A binder to the ICEBs1 excisionase of Oceanobacillus oncorhynchi faces a mixed chemical problem. The site is largely helical, with aliphatic and aromatic side chains lying among acidic and basic ones, so covering its nonpolar surface risks stripping water from charged groups that then need other partners. All structures and effects described here are computed, and none rests on a binding measurement.

Target sequence: MTNSKEFLDRDDVMQILDCSRNKAYTIIRDLNKEMEDEGYYVVQGKVNRKKFEDKFVYHGSKAKLETV

Starting antibody Fv: VH: QVQLVQSGAEVKKPGSSVKVSCKASGGSVSKLIISWVRQAPGQGLEWMGWILQILGRRNYAQKFQGRVIITADESSNTAYMELNSLKSEDTAVYYCAKIIFYFDDDDSFTINHLLGIWGQGTMVTVSS VL: DIVLTQTPLSLPVSLGDQASISCRSSQSLLDSNGNNHLHWYLQKPGQSPKLLIYKASSRASGVPDRFSGSGSGTDFTLKISRVEAEDLGVYFCSQSLLSFRATFGAGTKLELK

Backbone model:
């Protein structure tokens, strides 16, 4: 089984969220500011996968990871 | 723009399995949120599950838990829905659909979503 | 689960009539930012569903202005000011508030008398 990326770049965010390049940049910047405010290190130009999931994927439901 | 093209109609016997394909173009299937929805003849729409492969996430409706397998293959740019242990009640048109997002211009985190791009549908007939 | 109840289930009309379709939700679909997560789809005979209205009242690209959506919270309405032949089919309301799981109303068949 192949796991997902640990970090998402702007192109990943653009395609997942179906948004413009500028919107993806803004989303990454703002999530990384939240991470920094919480005391975590950030990778410039990328967003932590779990932070992204917590914000945009887990809205009161739990996704199951299926294995083969 | 993303397009979704599904495999052709299938006739199946009870107890067998079906695997419907959904080929994406205009985007990488691994980065699309692909949902599967079915519609029995003359009936409404029934959500089955979704996959987002780049994050390794999928979710199934409880009704189909244990019978449905949703996958995506990046090399062929194709998502799949497999439904096992078929019954006559599973006779339906099966759709794949991509979630699309829309935003308020003023807020990075106010995001809304819906099933915006649909495949053409695949008729699966289960008869003895 | 959030349940959507559509009325009527069948709506016979003559061309040129005004049509009105109701959708009620078992829970409020209004988020903390004031957006209603209620959408309308039209499924024409032999076709896949197509997005018509999103966020209760916003028309999708290419949708004529004779279609209007209204409502908030739990009660929503789709109106067609003058029905044309191309408007015939089944209308579904759908919600997407809590997850990527979409749920749908049972549908309203708009058909000629």
């Amino acid at each position: 089984m192949t796991n997902s990326k640990e970090f998402l770049d702007r192109d990943d965010v653009m395609q997942i969220l179906d948004c413009s390049r500028n919107k993806a940049y803004t989303i990454i910047r703002d999530l990384n500011k939240e991470m920094e405010d919480e005391g975590y290190y950030v990778v410039q130009g990328k967003v932590n996968r779990k932070k992204f999931e917590d914000k945009f994927v887990y809205h009161g439901s739990k996704a199951k990871l299926e294995t083969v | 723009q993303v397009q979704l093209v599904q495999s052709g109609a299938e006739v199946k016997k009870p107890g067998s399995s079906v695997k419907v394909s959904c080929k994406a173009s205009g985007g990488s299937v691994s980065k699309l949120i692909i949902s599967w929805v079915r519609q029995a003849p003359g009936q409404g729409l029934e959500w089955m599950g979704w996959i987002l492969q780049i994050l390794g996430r999928r979710n199934y409706a409880q009704k189909f838990q244990g019978r449905v397998i949703i996958t995506a293959d990046e090399s062929s740019n194709t998502a799949y829905m497999e439904l096992n242990s078929l019954k006559s009640e599973d006779t339906a048109v099966y759709y794949c659909a991509k979630i699309i997002f829309y935003f308020d211009d003023d807020d990075s985190f106010t995001i809304n979503h819906l099933l915006g791009i649909w495949g053409q549908g695949t008729m699966v007939t289960v008869s003895s | 689960d959030i349940v959507l109840t559509q009325t009527p289930l069948s709506l016979p009309v003559s061309l040129g009539d005004q049509a009105s379709i109701s959708c009620r939700s078992s829970q409020s679909l209004l988020d903390s930012n004031g957006n209603n997560h209620l959408h309308w789809y039209l499924q024409k005979p032999g076709q896949s569903p197509k997005l018509l209205i999103y966020k209760a009242s916003s028309r999708a690209s290419g949708v004529p202005d004779r279609f209007s959506g209204s409502g908030s919270g739990t009660d929503f309405t789709l109106k067609i000011s003058r029905v044309e032949a191309e408007d015939l089919g089944v209308y579904f309301c759908s919600q997407s508030l809590l997850s990527f799981r979409a749920t749908f109303g049972a549908g309203t068949k708009l058909e000629l008398k």

Residues are numbered sequentially along each chain, not by an antibody convention. Each variant is made from and compared with the current lead, initially the starting Fv.

## Variant 1

Heavy-chain Leu52→Met in CDR-H2 is paired with heavy-chain Ser108→Lys in CDR-H3. The leucine grazes target Ile16, and the serine hydrogen-bonds to target Asp30. The variant underperforms in silico and is dropped. The methionine only brushes target Val57, while the lysine lies against target Thr26, close to target Arg29. Trading a hydrogen bond for like-charge repulsion may contribute, although the two mutations are not separated.

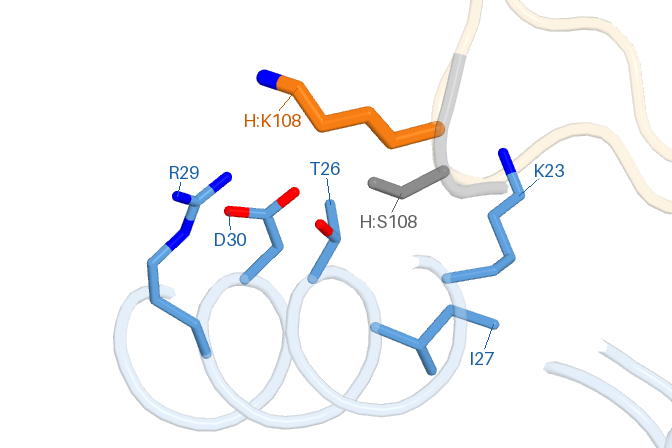
Heavy-chain Ser108→Lys, with the old side chain in gray, the new one in orange and target residues, including Thr26, Arg29 and Asp30, in blue. These views use one predicted model apiece and draw its polar contacts as dashes; the text counts only contacts that most of the models share.

## Variant 2

Heavy-chain Ile54→Thr and Ile111→Leu alter residues that rest on target Ile16 and Phe56, respectively. Together they are predicted to be harmful. The complex cannot be modelled reliably, so the new contacts are unknown, and a poorer nonpolar fit is only a conjecture.

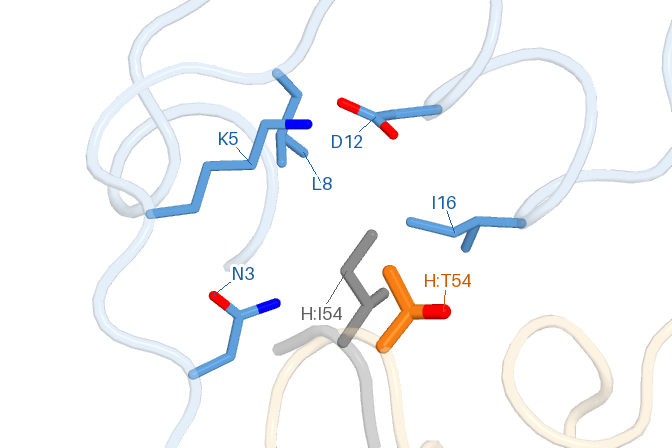
Heavy-chain Ile54→Thr, with target Lys5, Leu8, Asp12 and Ile16.

## Variant 3

Heavy-chain Lys31→His replaces a CDR-H1 residue that forms a salt bridge with target Asp12 and touches target Gln15. This variant outperforms the starting Fv in silico and becomes the current lead. The histidine hydrogen-bonds to target Asp12 and lies against Asp12, Gln15 and Ile16; elsewhere, light-chain Leu98 gains contact with target Leu65. The imidazole probably suits this spot because it satisfies the carboxylate while covering more of the helix than a flexible lysine does.

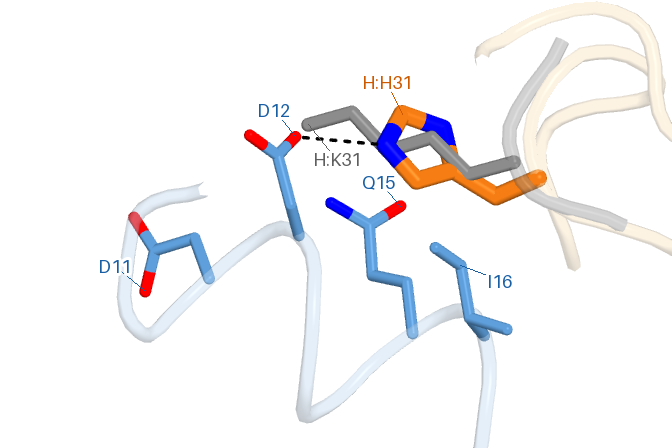
Heavy-chain Lys31→His, with target Asp12, Gln15 and Ile16.

## Variant 4

Heavy-chain Arg57→Tyr accompanies heavy-chain Phe101→Leu. The arginine forms a salt bridge with target Glu53, near the like-charged target Arg49, and the phenylalanine covers target Leu17. The pair is predicted to be very harmful. No dependable binding geometry emerges. Tyrosine cannot preserve the ion pair and leucine offers less surface than phenylalanine, so either could be responsible.

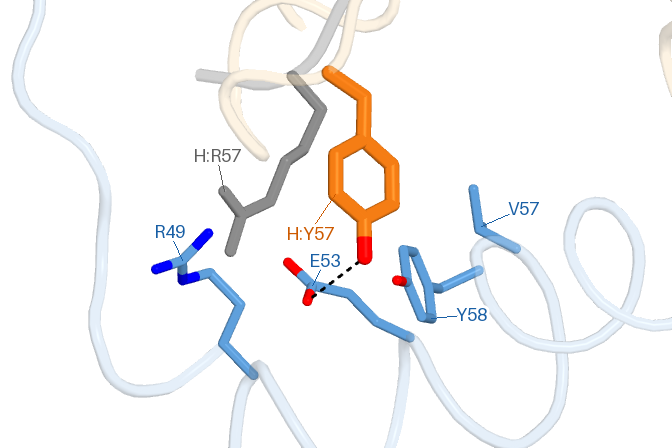
Heavy-chain Arg57→Tyr, with target Arg49, Glu53 and Tyr58.

## Variant 5

Heavy-chain Ser108→Asp changes the hydrogen-bond partner of target Asp30, and light-chain Ser99→Tyr changes a CDR-L3 residue with no persistent target contact. In silico, the combination underperforms the current lead. The aspartate forms a salt bridge with target Lys23 but sits near Asp30. The tyrosine reaches target Tyr58 and Ser61, while light-chain Leu98 leaves target Leu65. Repulsion between the carboxylates may help to outweigh the added contacts.

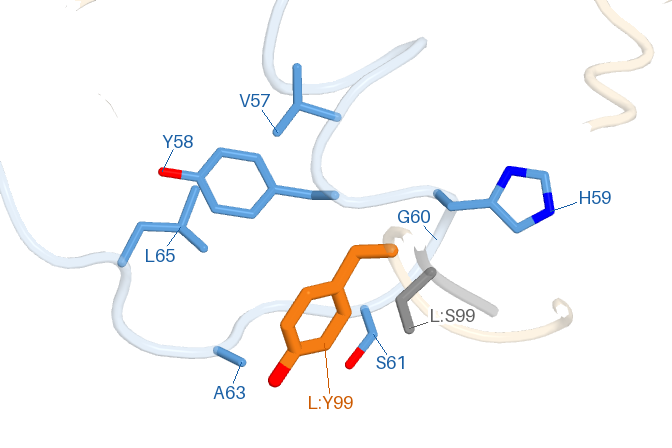
Light-chain Ser99→Tyr, with target Tyr58, Ser61 and Leu65.

## Variant 6

Heavy-chain His31→Gln replaces the ring that hydrogen-bonds to target Asp12 and contacts Asp12, Gln15 and Ile16. The variant underperforms by a wide margin in silico, and histidine stays. Glutamine keeps the hydrogen bond and the Gln15 contact but loses the packing against Asp12 and Ile16. Since lysine also engages the carboxylate, the advantage of histidine over both probably lies in the surface its ring covers.

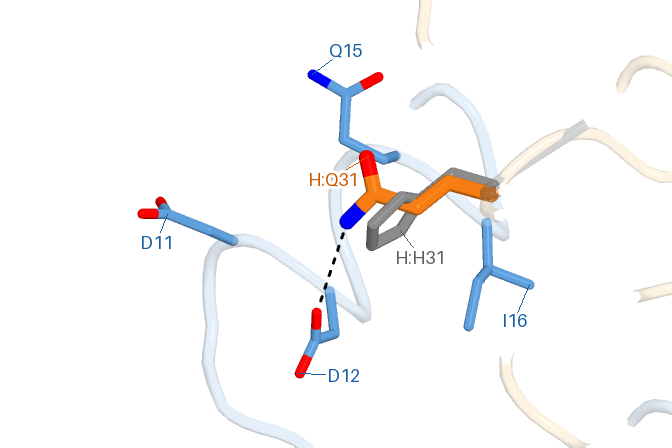
Heavy-chain His31→Gln, with target Asp12, Gln15 and Ile16.

## Variant 7

Light-chain Arg101→Lys alters a CDR-L3 residue that makes no lasting contact with the target. The mutation is predicted to be harmless, but offers no gain and is not kept. The lysine likewise has no steady partner, which may explain the tolerance. Elsewhere, heavy-chain His113 gains packing and a hydrogen bond with target His59, and light-chain Leu98 loses target Leu65.

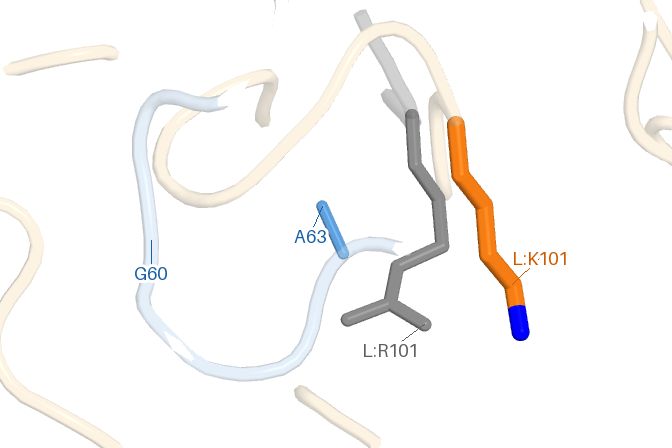
Light-chain Arg101→Lys, with target Gly60 and Ala63.

## Variant 8

Heavy-chain Phe103→Val replaces a CDR-H3 ring lying across target Leu17, Cys19 and Lys23. The prediction is that this is severely harmful. Valine retains only the Lys23 contact, and the binder shifts: heavy-chain Phe109 leaves target Asp30, Leu31 and Lys55 and meets Leu17. A short, branched side chain apparently cannot span this patch, and a ring here may help hold the rest of the loop in place.

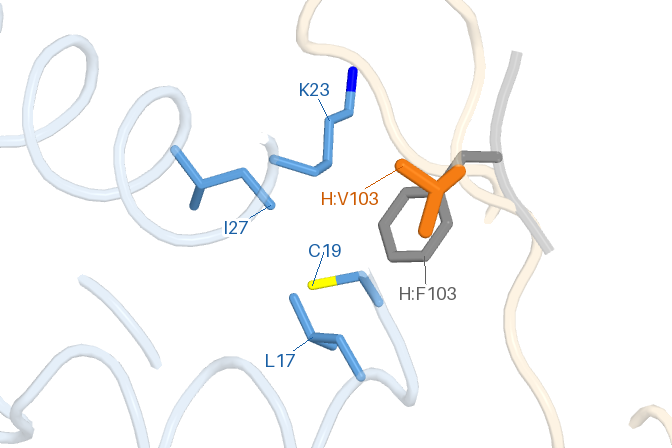
Heavy-chain Phe103→Val, with target Leu17, Cys19 and Lys23.

## Variant 9

Heavy-chain Arg57→Asn changes the residue paired with target Glu53 near target Arg49, and light-chain Leu98→Phe changes one resting on target Leu65. The variant performs about as well as the current lead in silico and is not adopted. The asparagine hydrogen-bonds to target Glu53 and Tyr58, while the phenylalanine skims target Ser61, Ala63 and Leu65. Neutral hydrogen bonds and relief from repulsion by Arg49 may compensate for the missing salt bridge.

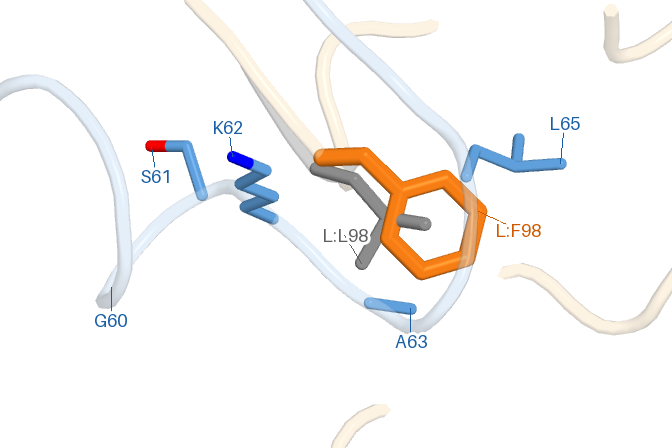
Light-chain Leu98→Phe, with target Ser61, Ala63 and Leu65.

## Variant 10

Heavy-chain Gly56→Ser is combined with heavy-chain Phe103→His. The glycine scarcely reaches target Asn3, while the phenylalanine contacts target Leu17, Cys19 and Lys23. The pair is predicted to be helpful, and both mutations enter the current lead.

The serine forms a main-chain hydrogen bond with the backbone of target Val68. The histidine keeps the Cys19 and Lys23 contacts and hydrogen-bonds to the Leu17 backbone. In addition, heavy-chain Phe101 gains contact with target Ile16 and a backbone hydrogen bond to target Asp18, and heavy-chain Ser108 meets target Ile27. Histidine plausibly preserves the flat shape that valine lacks while adding a polar anchor, but its share of the gain is not isolated.

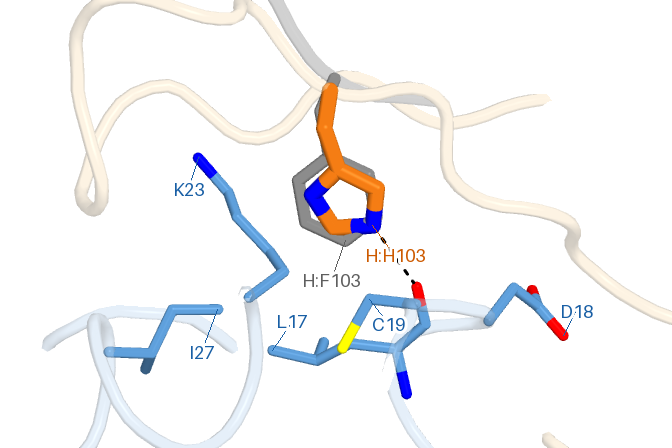
Heavy-chain Phe103→His, with target Leu17, Asp18, Cys19 and Lys23.

## Variant 11

The mutations are heavy-chain Arg58→Ala and light-chain Phe100→Tyr. The arginine lies against target Glu66 and Val68, holding Glu66 by a salt bridge and a backbone hydrogen bond; the phenylalanine covers target Val57. This variant underperforms in silico. The alanine has no stable contact, and the tyrosine only grazes target Val57 and Tyr58. Heavy-chain Phe101, His103 and Ser108 also lose their packing against target Ile16, Lys23 and Ile27, respectively. Both the missing ion pair and a hydroxyl beside a nonpolar patch could loosen the fit.

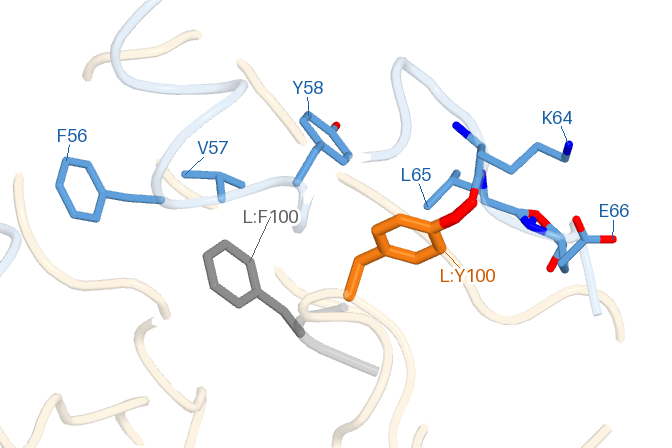
Light-chain Phe100→Tyr, with target Phe56, Val57 and Tyr58.

## Variant 12

Heavy-chain Asp105→Glu alters a residue in marginal contact with target Lys23, and light-chain Phe100→Ile replaces the ring on target Val57. Together they are predicted to be strongly harmful. The glutamate remains marginal, the isoleucine keeps the Val57 contact and adds a backbone hydrogen bond, and heavy-chain His113 engages target His59. These contacts do not explain so large a loss.

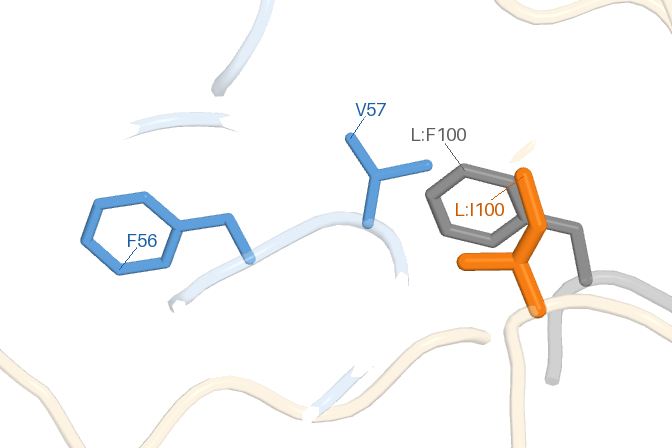
Light-chain Phe100→Ile, with target Phe56 and Val57.

## Variant 13

Heavy-chain Ile54→Tyr and Ile99→Lys replace one isoleucine lying against target Lys5 and Ile16 and another just within reach of target Asp18. In silico, the variant underperforms badly. The tyrosine touches and hydrogen-bonds to target Lys5 and Asp12 but gives up Ile16, and the lysine finds no steady partner. Heavy-chain Phe101 also loses its hold on Ile16 and Asp18. The new polar bonds may not repay the lost nonpolar cover, though either mutation could be at fault.

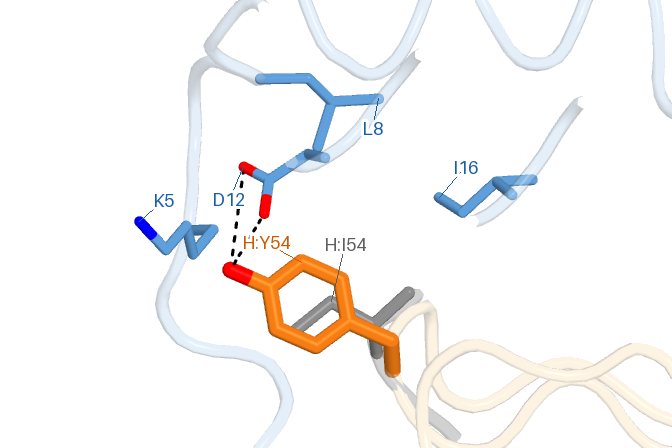
Heavy-chain Ile54→Tyr, with target Lys5, Asp12 and Ile16.

## Variant 14

Heavy-chain Ser56→Asp comes with light-chain Leu97→Phe. The serine shares a backbone hydrogen bond with target Val68, and the leucine lightly touches target His59. The variant outperforms the current lead in silico and replaces it. The aspartate merely brushes target Ser4, and the phenylalanine has no persistent target contact. Direct contacts therefore leave the gain unexplained; an effect on loop conformation is one possibility.

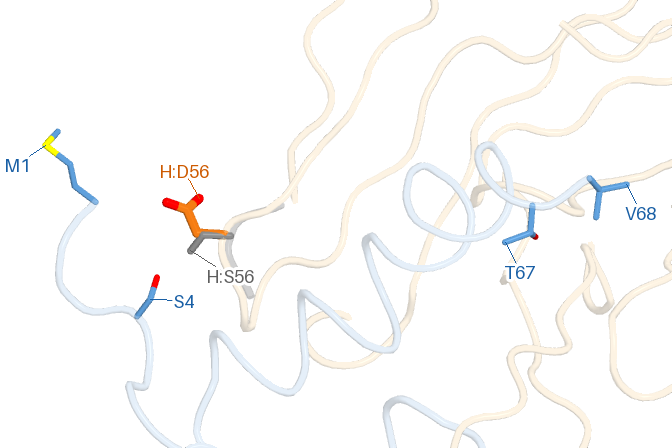
Heavy-chain Ser56→Asp, with target Ser4 and Val68.

## Variant 15

Light-chain Phe97→Val replaces the newly introduced ring, which has no steady partner on the target. The mutation is predicted to be harmful, so phenylalanine is retained. Valine reaches target Leu65 and heavy-chain Phe101 gains packing against target Asp18, neither of which accounts for the decline. The larger side chain may support the antibody's own loop structure.

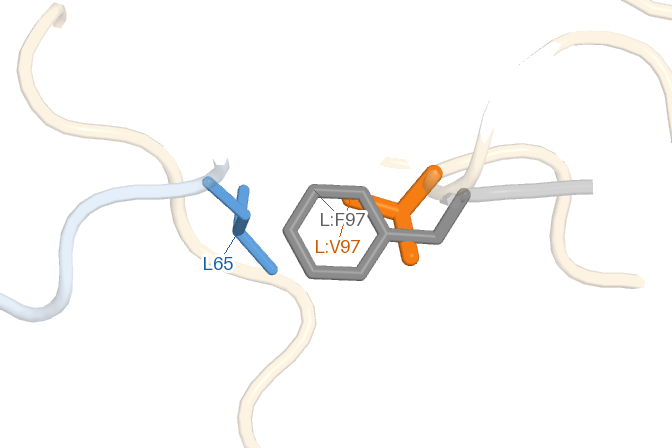
Light-chain Phe97→Val, with target Leu65.

## Variant 16

Heavy-chain Ser108→Tyr changes a residue that sits against target Ile27 and Asp30 and hydrogen-bonds to the latter. The variant greatly underperforms in silico. The tyrosine spreads over target Lys23, Thr26 and Ile27 but loses Asp30. Heavy-chain Ile54 and Phe109 also part from target Lys5 and Glu34, respectively. Lysine, aspartate and tyrosine all forfeit the same hydrogen bond, suggesting that this position suits a small, neutral donor, although only tyrosine is tested alone.

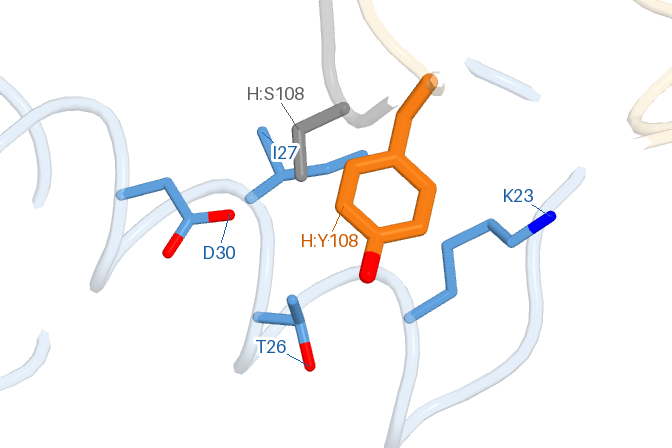
Heavy-chain Ser108→Tyr, with target Lys23, Thr26, Ile27 and Asp30.

## The resulting design

The best design overall is variant 14, which far outperforms the starting Fv in silico and has a confidently modelled interface. It carries heavy-chain Lys31→His, Gly56→Asp (by way of serine) and Phe103→His, together with light-chain Leu97→Phe.

Final Fv: VH: QVQLVQSGAEVKKPGSSVKVSCKASGGSVSHLIISWVRQAPGQGLEWMGWILQILDRRNYAQKFQGRVIITADESSNTAYMELNSLKSEDTAVYYCAKIIFYHDDDDSFTINHLLGIWGQGTMVTVSS VL: DIVLTQTPLSLPVSLGDQASISCRSSQSLLDSNGNNHLHWYLQKPGQSPKLLIYKASSRASGVPDRFSGSGSGTDFTLKISRVEAEDLGVYFCSQSFLSFRATFGAGTKLELK

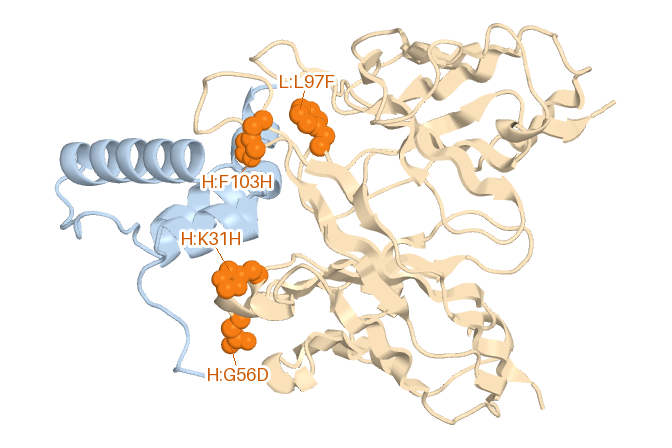
The final complex, with the target in pale blue, the binder in pale orange and side chains that differ from the start as orange spheres.

## What the target asks of a binder

The predictions favor an interface carried mainly by the heavy chain, with compact rings where polar and nonpolar surfaces meet. The clearest case is heavy-chain His31, which both hydrogen-bonds to target Asp12 and covers the adjoining helix. Heavy-chain position 103 also favors a ring over target Cys19 and Lys23, and position 108 favors serine facing target Asp30.

The modelled nonpolar cover comes from heavy-chain Leu52, Ile54 and Phe101 around target Ile16, heavy-chain Leu55 on target Leu8 and Phe52, and heavy-chain Phe109 and Ile111 on target Leu31 and Phe56, respectively. Heavy-chain Trp50 and light-chain Phe100 share target Val57. None of these is varied alone, so their individual importance is inferred. Heavy-chain Lys98 and Arg57 pair with target Asp18 and Glu53, although a neutral hydrogen-bonding residue may serve at position 57. Light-chain position 97 favors phenylalanine over valine despite its lack of steady target contact.

The predictions argue against giving up the rings at heavy-chain positions 31 and 103 or placing a bulky residue at 108. Paired mutations also suggest avoiding charge at that position and keeping heavy-chain Ile54 and light-chain Phe100. On this surface, an added hydrogen bond or salt bridge is not enough by itself, and the favored designs preserve the nonpolar packing around their polar contacts.